A binder for this site on a HEAT repeat domain-containing protein from uncultured Sneathia sp. faces a mixed chemical problem. The surface is largely helical, and it sets tyrosine rings and small side chains among acidic and basic groups. Burying it means covering nonpolar atoms while giving polar ones a partner in exchange for the water they lose.

The target sequence is: EVAKQGRDKDLDILVNDENYYVRREVAKQGRDKDLDILVNDEDVDVRSAVAAQGRNQDLDILVNDEKYYVRGVVAELGRDQDLDVLVNDKDISVLYALMIHRRAKDIEKLKTRIENGEFNNIPSEDEEMILDEIKNTIKEFKNKEKEKDDDFER

The starting binder is a 125-residue nanobody: DVQLVESGGGLVNPGGSLRLSCAASGRTVSTHLVGWFRQAPGKEREFVVAIYPGRIIEDAVSLEGRFTISRDNAKNTVYLQINSLRPEDTAVYYCASGERHFVGERVYEDDMDYWGQGTLVTVSS

Computed backbone of the complex, before any changes:
Amino acid sequence: EVAKQGRDKDLDILVNDENYYVRREVAKQGRDKDLDILVNDEDVDVRSAVAAQGRNQDLDILVNDEKYYVRGVVAELGRDQDLDVLVNDKDISVLYALMIHRRAKDIEKLKTRIENGEFNNIPSEDEEMILDEIKNTIKEFKNKEKEKDDDFER
Amino acid sequence: DVQLVESGGGLVNPGGSLRLSCAASGRTVSTHLVGWFRQAPGKEREFVVAIYPGRIIEDAVSLEGRFTISRDNAKNTVYLQINSLRPEDTAVYYCASGERHFVGERVYEDDMDYWGQGTLVTVSS
Repeated sequence: EVAKQGRDKDLDILVNDENYYVRREVAKQGRDKDLDILVNDEDVDVRSAVAAQGRNQDLDILVNDEKYYVRGVVAELGRDQDLDVLVNDKDISVLYALMIHRRAKDIEKLKTRIENGEFNNIPSEDEEMILDEIKNTIKEFKNKEKEKDDDFER
Repeated sequence: DVQLVESGGGLVNPGGSLRLSCAASGRTVSTHLVGWFRQAPGKEREFVVAIYPGRIIEDAVSLEGRFTISRDNAKNTVYLQINSLRPEDTAVYYCASGERHFVGERVYEDDMDYWGQGTLVTVSS
């Protein structure tokens, strides 16, 4: 809360606060000098807030973040260069997030990965549901291609 | 025009179970963050559990696994199953939804841009 009401001099102190919630609120204020520090923060929610600010330099780092939560935010933001990386991601939730952008090359890549058996042993019902949604999206996309729809909104 | 309509609240005995429903319109529950918060009398509203594509997020420490979220995509509805009800579970329960699919490891009130009116759960003593 203090960070939400923060002034510049308060933010200079709060960016190093021991409480992740405070640092998360600092990241949401969007100051470049704070984000320069917080992009490497130990807490995943802080790094996710940094990613959400959308700075190219941060996304260049965070596309390779160890936590799928952070990579998921990057996928949702949808820079083409990031999606080129994330279509190969091991985490099915990240793949689902990138599918919202409907890029034909991602659809083809995911279809191939599924056909190659990369997702045959999904450990949870939630992940199976995601996989089913991905398969449905691929099917819808391929059906539209068969109808030879000349709508160029891609 | 996103609308979230909660239902299923009421008076229950301790140890009982209750299922709350959140019917959504104007937003697809399968592609958005949807969650439950609760506000007990005289207390701040607190996070209970949320679901987004492929992941359930819950405050397991404070809830001891008694709260289960689920989703029916065909009905565009999210459910909260509450088991082993205790008097301290008495609260207004709110359904909320956020624009972003991913918010991090934890869910915050500021991740939500639409809120239902709430449904009252009263657990008798």

Residues are numbered sequentially along each chain, not by an antibody scheme. All structures and outcomes here are model predictions, untested by experiment. Each variant carries one binder mutation and is compared with the incumbent, the best design so far.

## Gly104Val

The Gly104Val change seems to hurt predicted binding. In CDR3, the glycine only grazes the target's Asp45, Ser48 and Tyr69. The variant cannot be placed reliably on the target, so a shortage of room for valine is only a conjecture. The starting design remains the incumbent.

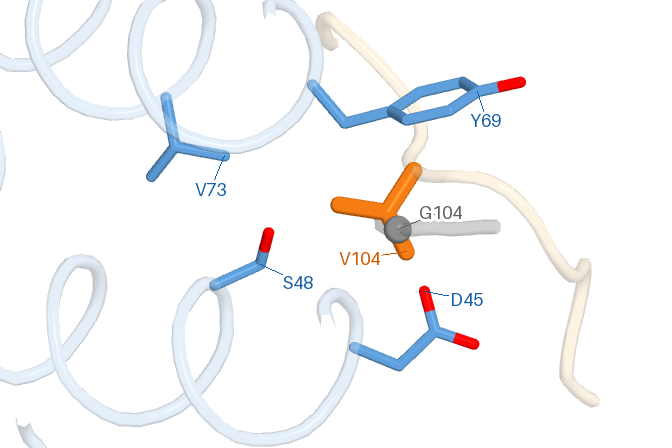
Gly104Val with the old side chain in gray, the new one in orange and target residues Asp45, Ser48, Tyr69 and Val73 in blue. Each close-up shows one of several predicted models, with close polar atoms joined by dashes; the text counts only contacts that most of the models share.

## His101Leu

For His101Leu, the prediction is improved binding, and the variant becomes the incumbent. This CDR3 position keeps its backbone hydrogen bond and packing with the target's Glu76. Leucine gives up histidine's additional hydrogen bond to that glutamate but reaches the target's Ala97 and Ile100, suggesting that nonpolar contact repays the loss.

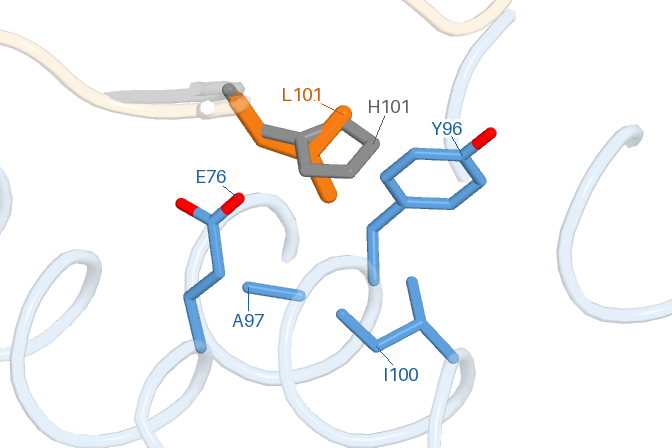
His101Leu with target residues Glu76, Tyr96, Ala97 and Ile100.

## Tyr52Arg

What Tyr52Arg produces is tighter predicted binding, so it joins Leu101 in the incumbent. In CDR2, tyrosine skims the target's Tyr69, and arginine lies just as lightly against Tyr68 and Ser93. The binder's Tyr108 gains packing against target Asp45, while Leu101 loses target Ala97 and Ile100. These shifts do not clearly explain the gain.

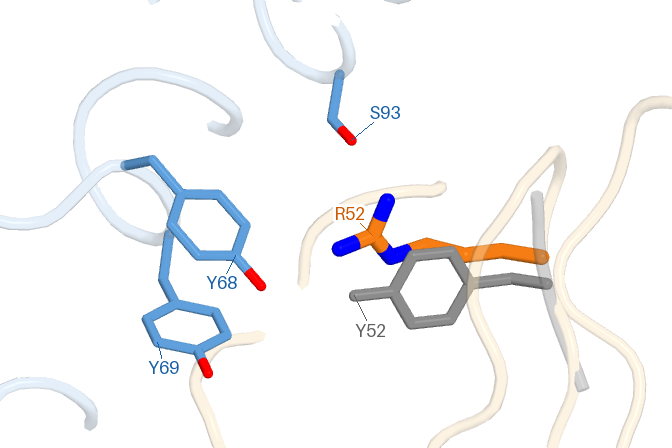
Tyr52Arg with target residues Tyr68, Tyr69 and Ser93.

## Phe102Val

Between Phe102Val and the incumbent, the predicted advantage lies heavily with the incumbent. The CDR3 phenylalanine nestles among the target's Tyr68, Tyr69, Gly72, Val73, Glu76, Ser93 and Ala97. Valine no longer packs against Val73, Glu76 or Ala97, and the binder's Glu105 and Arg106 lose their backbone hydrogen bonds to target Asp45. Although Leu101 recovers its lost contacts, a smaller hydrophobic group appears insufficient.

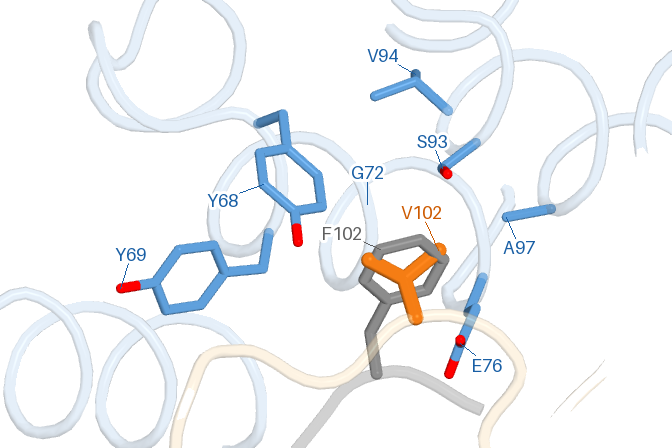
Phe102Val with target residues Tyr68, Tyr69, Gly72, Glu76, Ser93, Val94 and Ala97.

## Phe102Thr

Here Phe102Thr sharply lowers predicted binding and is discarded. Threonine keeps the backbone hydrogen bond to the target's Glu76 and adds another bond to it, but its packing shrinks to Gly72 and Val73. The polar gain evidently cannot replace the ring's broad contact.

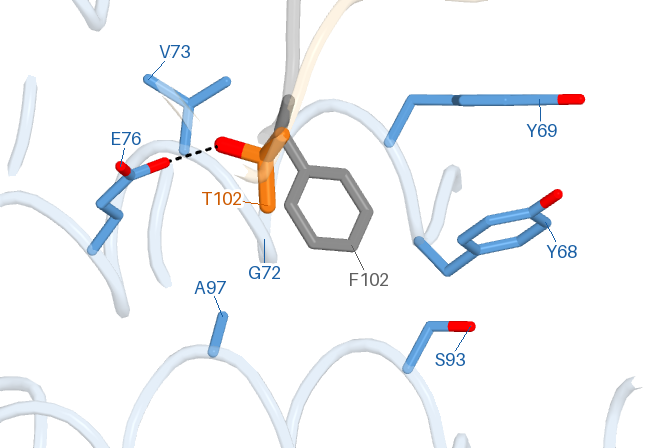
Phe102Thr with target residues Tyr68, Tyr69, Gly72, Val73, Glu76, Ser93 and Ala97.

## Phe102Gln

The Phe102Gln change seems to hurt badly in the model, leaving the incumbent in place. Glutamine is longer than threonine, yet it too packs only against the target's Gly72 and Val73. Reach alone probably cannot substitute for a flat, nonpolar face.

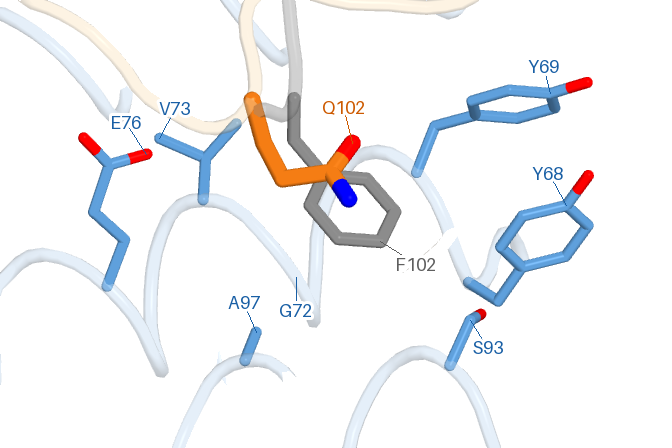
Phe102Gln with target residues Tyr68, Tyr69, Gly72, Val73, Glu76, Ser93 and Ala97.

## Phe102Gly

For Phe102Gly, the prediction is weakened binding, and phenylalanine stays. At this position only the backbone hydrogen bond to the target's Glu76 survives. Elsewhere, the binder's Thr31, Pro53 and Arg100 gain packing against target Tyr96, Ile130 and Glu76, respectively. That may be why glycine costs less than valine, threonine or glutamine.

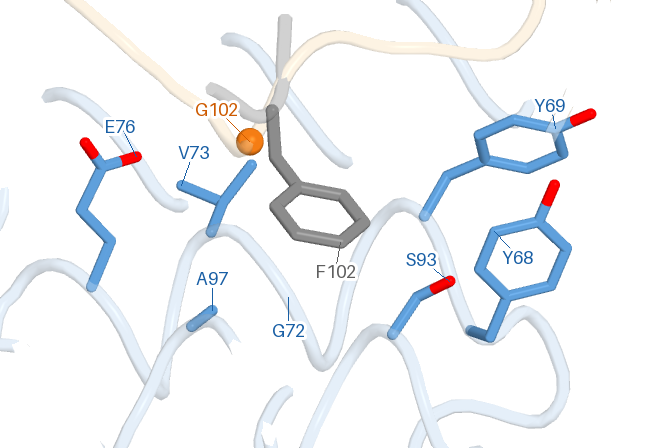
Phe102Gly with target residues Tyr68, Tyr69, Gly72, Val73, Glu76, Ser93 and Ala97.

## Ile57Pro

What Ile57Pro produces is weaker predicted binding, and it is set aside. Neither residue at this CDR2 position touches the target consistently, so contacts offer no explanation. Proline restricts the backbone and removes an amide hydrogen, which could disturb the loop.

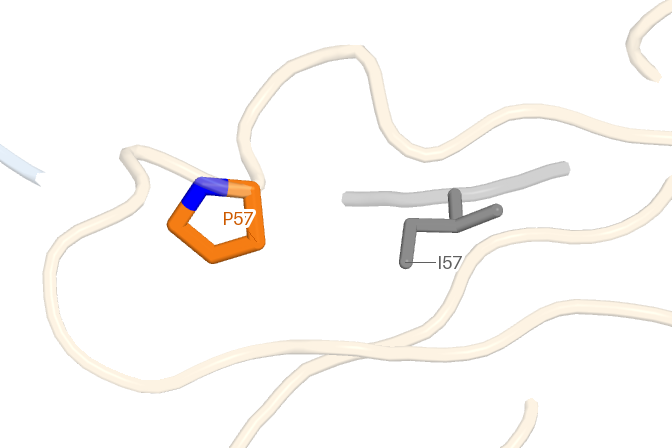
Ile57Pro, with the old binder laid onto the new pose and no target residue close enough to draw.

## Leu101Phe

Against Leu101Phe, the incumbent holds the predicted advantage. The ring keeps leucine's contact with the target's Tyr96 and backbone hydrogen bond to Glu76, but trades packing against Glu76 for Ala97. The loss comes despite new salt bridges from binder Arg55 to target Asp91 and Glu127. Leucine may simply fit better than a rigid ring.

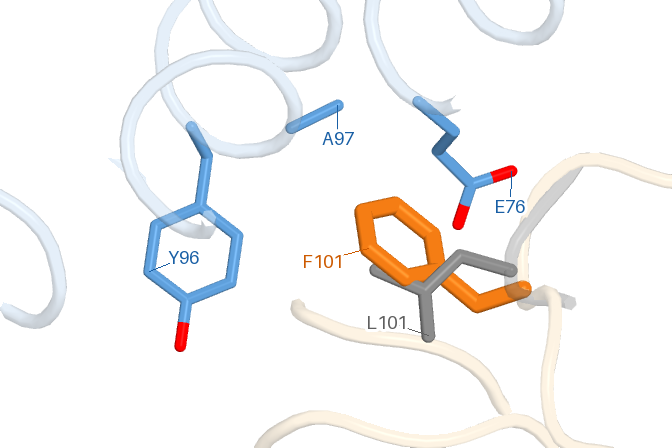
Leu101Phe with target residues Glu76, Tyr96 and Ala97.

## Pro53Ile

Here Pro53Ile keeps predicted binding about steady and is not adopted. Like proline, isoleucine rests against the target's Tyr96 from CDR2, and it also reaches Ile130. Binder Arg55 again forms salt bridges with target Asp91 and Glu127, but the added contacts bring no clear benefit.

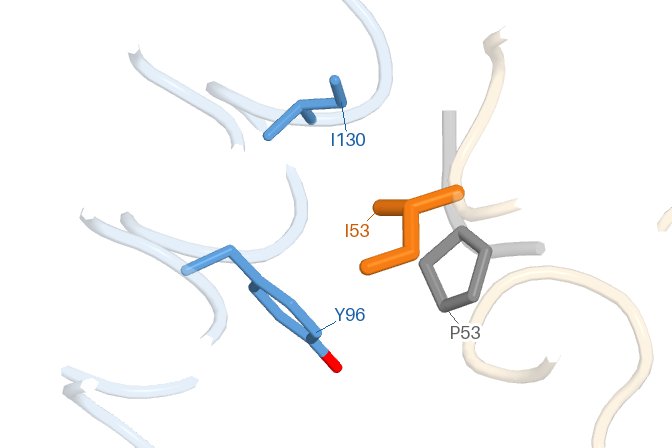
Pro53Ile with target residues Tyr96 and Ile130.

## Ser30Thr

The Ser30Thr change seems to do little to predicted binding, and serine is retained. Neither residue makes lasting contact with the target from this CDR1 position, so the extra methyl group presumably has little to act on.

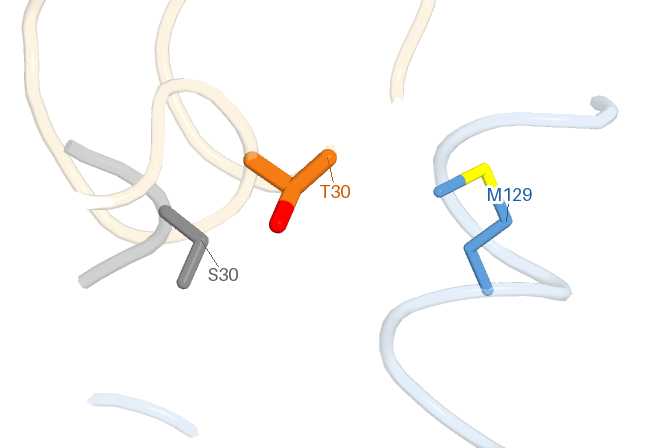
Ser30Thr with target residue Met129.

## Glu105Phe

For Glu105Phe, predicted binding is essentially unchanged, and glutamate stays. Both CDR3 residues lie against the target's Val44 and Tyr69 and hydrogen-bond to Asp45 through the backbone. Their equivalence suggests that the charge matters little here.

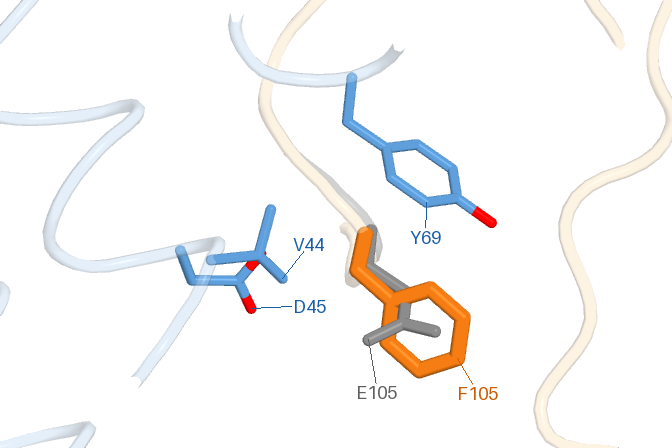
Glu105Phe with target residues Val44, Asp45 and Tyr69.

## Tyr108Ile

What Tyr108Ile produces is much weaker predicted binding, so the incumbent stands. The CDR3 tyrosine lies against the target's Tyr21, Arg24 and Asp45 and hydrogen-bonds to Asp45. Isoleucine retains only the Arg24 contact, and binder Asp110 loses its salt bridge to that arginine. Both ring and hydroxyl may matter, though this mutation removes them together.

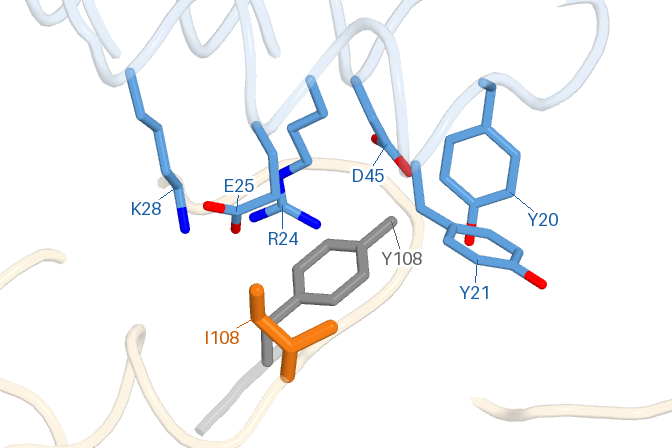
Tyr108Ile with target residues Tyr20, Tyr21, Arg24, Glu25, Lys28 and Asp45.

## Val29Ile

Val29Ile and the incumbent are roughly tied in predicted binding, and valine is kept. This CDR1 position has no persistent target contact with either side chain, consistent with a conservative change having little effect.

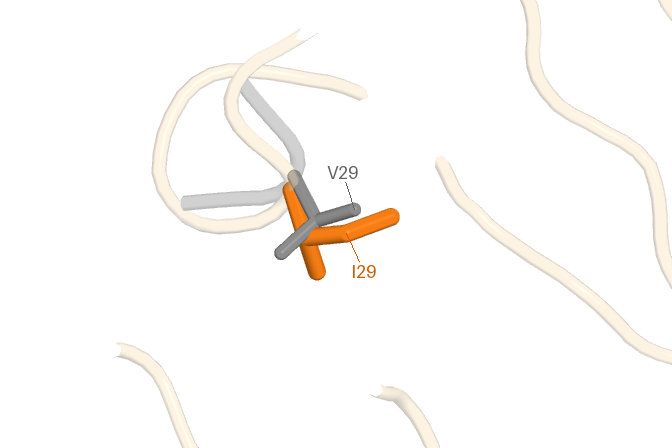
Val29Ile, with no target residue close enough to draw.

## Gly104Ser

Here Gly104Ser greatly lowers predicted binding and is rejected. Serine presses against the target's Asp45, which glycine only brushes, and the binder's Glu105 now sits near that like-charged aspartate. Taken with the valine result, this suggests that the loop needs glycine's small size or backbone freedom.

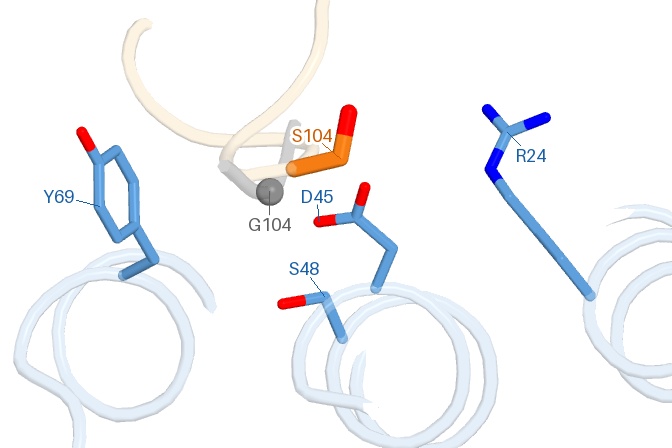
Gly104Ser with target residues Arg24, Asp45, Ser48 and Tyr69.

## Tyr108Arg

The Tyr108Arg change seems to hurt predicted binding severely, and tyrosine remains. Arginine keeps contact with the target's Tyr21 but loses the hydrogen bond to Asp45 and brings positive charge close to Arg24. The salt bridge from binder Asp110 to target Arg24 disappears, as with isoleucine, suggesting that tyrosine helps organize this polar patch.

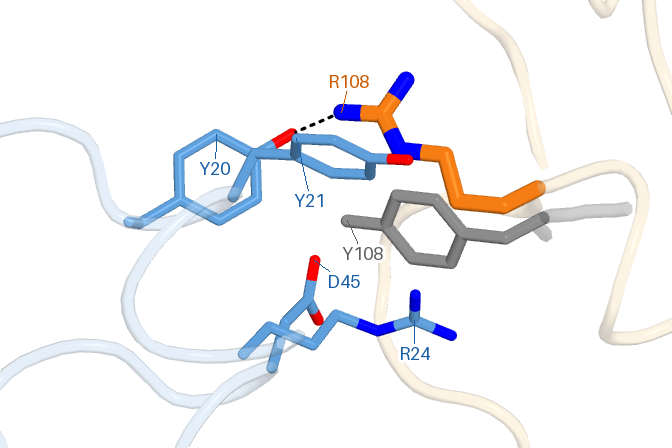
Tyr108Arg with target residues Tyr20, Tyr21, Arg24 and Asp45.

## Arg100Leu

For Arg100Leu, the prediction is weakened binding, and the mutation is dropped. The CDR3 arginine makes only glancing contact with the target's Ala52, Val73 and Glu76, whereas leucine packs against Glu76. Losing a positive charge near that glutamate may outweigh the closer contact.

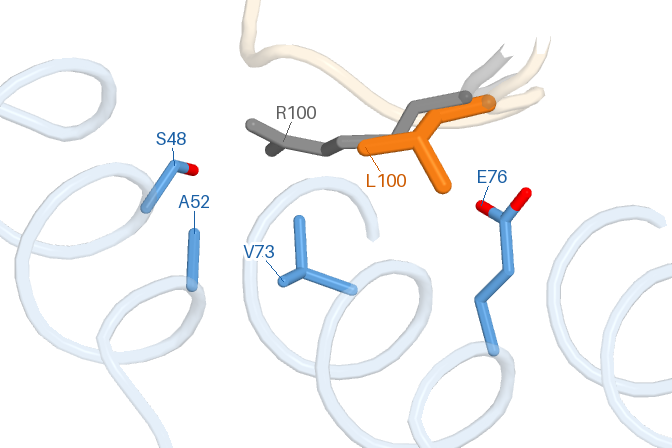
Arg100Leu with target residues Ser48, Ala52, Val73 and Glu76.

## The resulting design

The best design overall carries His101Leu and Tyr52Arg. It is predicted to bind far better than the starting nanobody, although its modelled interface is only moderately confident.

Its sequence is: DVQLVESGGGLVNPGGSLRLSCAASGRTVSTHLVGWFRQAPGKEREFVVAIRPGRIIEDAVSLEGRFTISRDNAKNTVYLQINSLRPEDTAVYYCASGERLFVGERVYEDDMDYWGQGTLVTVSS

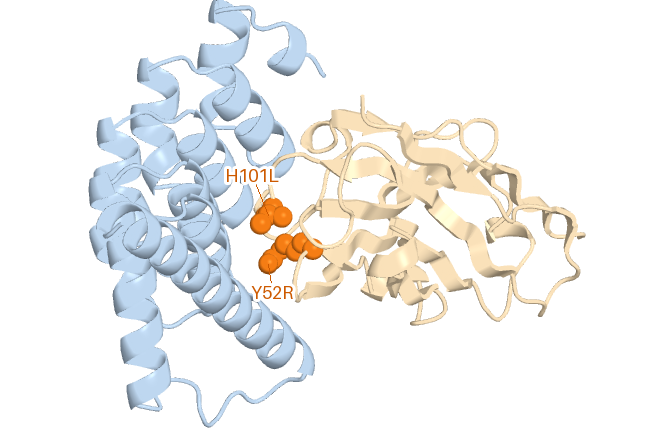
The final complex, with the target in pale blue, the binder in pale orange and side chains that differ from the start as orange spheres.

The predictions favor an interface carried by CDR3. Binder position 102 needs phenylalanine's broad face between the target's Tyr68, Tyr69, Val73 and Ala97. Position 108 needs tyrosine, covering target Tyr21 and Arg24 while bonding to Asp45. Leucine is preferred at 101, glycine at 104, and arginine at 100 and, for unclear reasons, at 52.

Other modelled contacts are never mutated, so their worth is inferred. Binder Arg106 forms salt bridges with target Asp43 and Asp45, Asp110 with Arg24 and Lys28, and Asp111 with Arg24, while binder Arg55 hydrogen-bonds to target Tyr68 and Tyr69.

Binder positions 29, 30, 53 and 105 tolerate the substitutions tried. The predictions argue against smaller or polar residues at 102, any side chain at 104, aliphatic or positively charged replacements at 108, and proline at 57.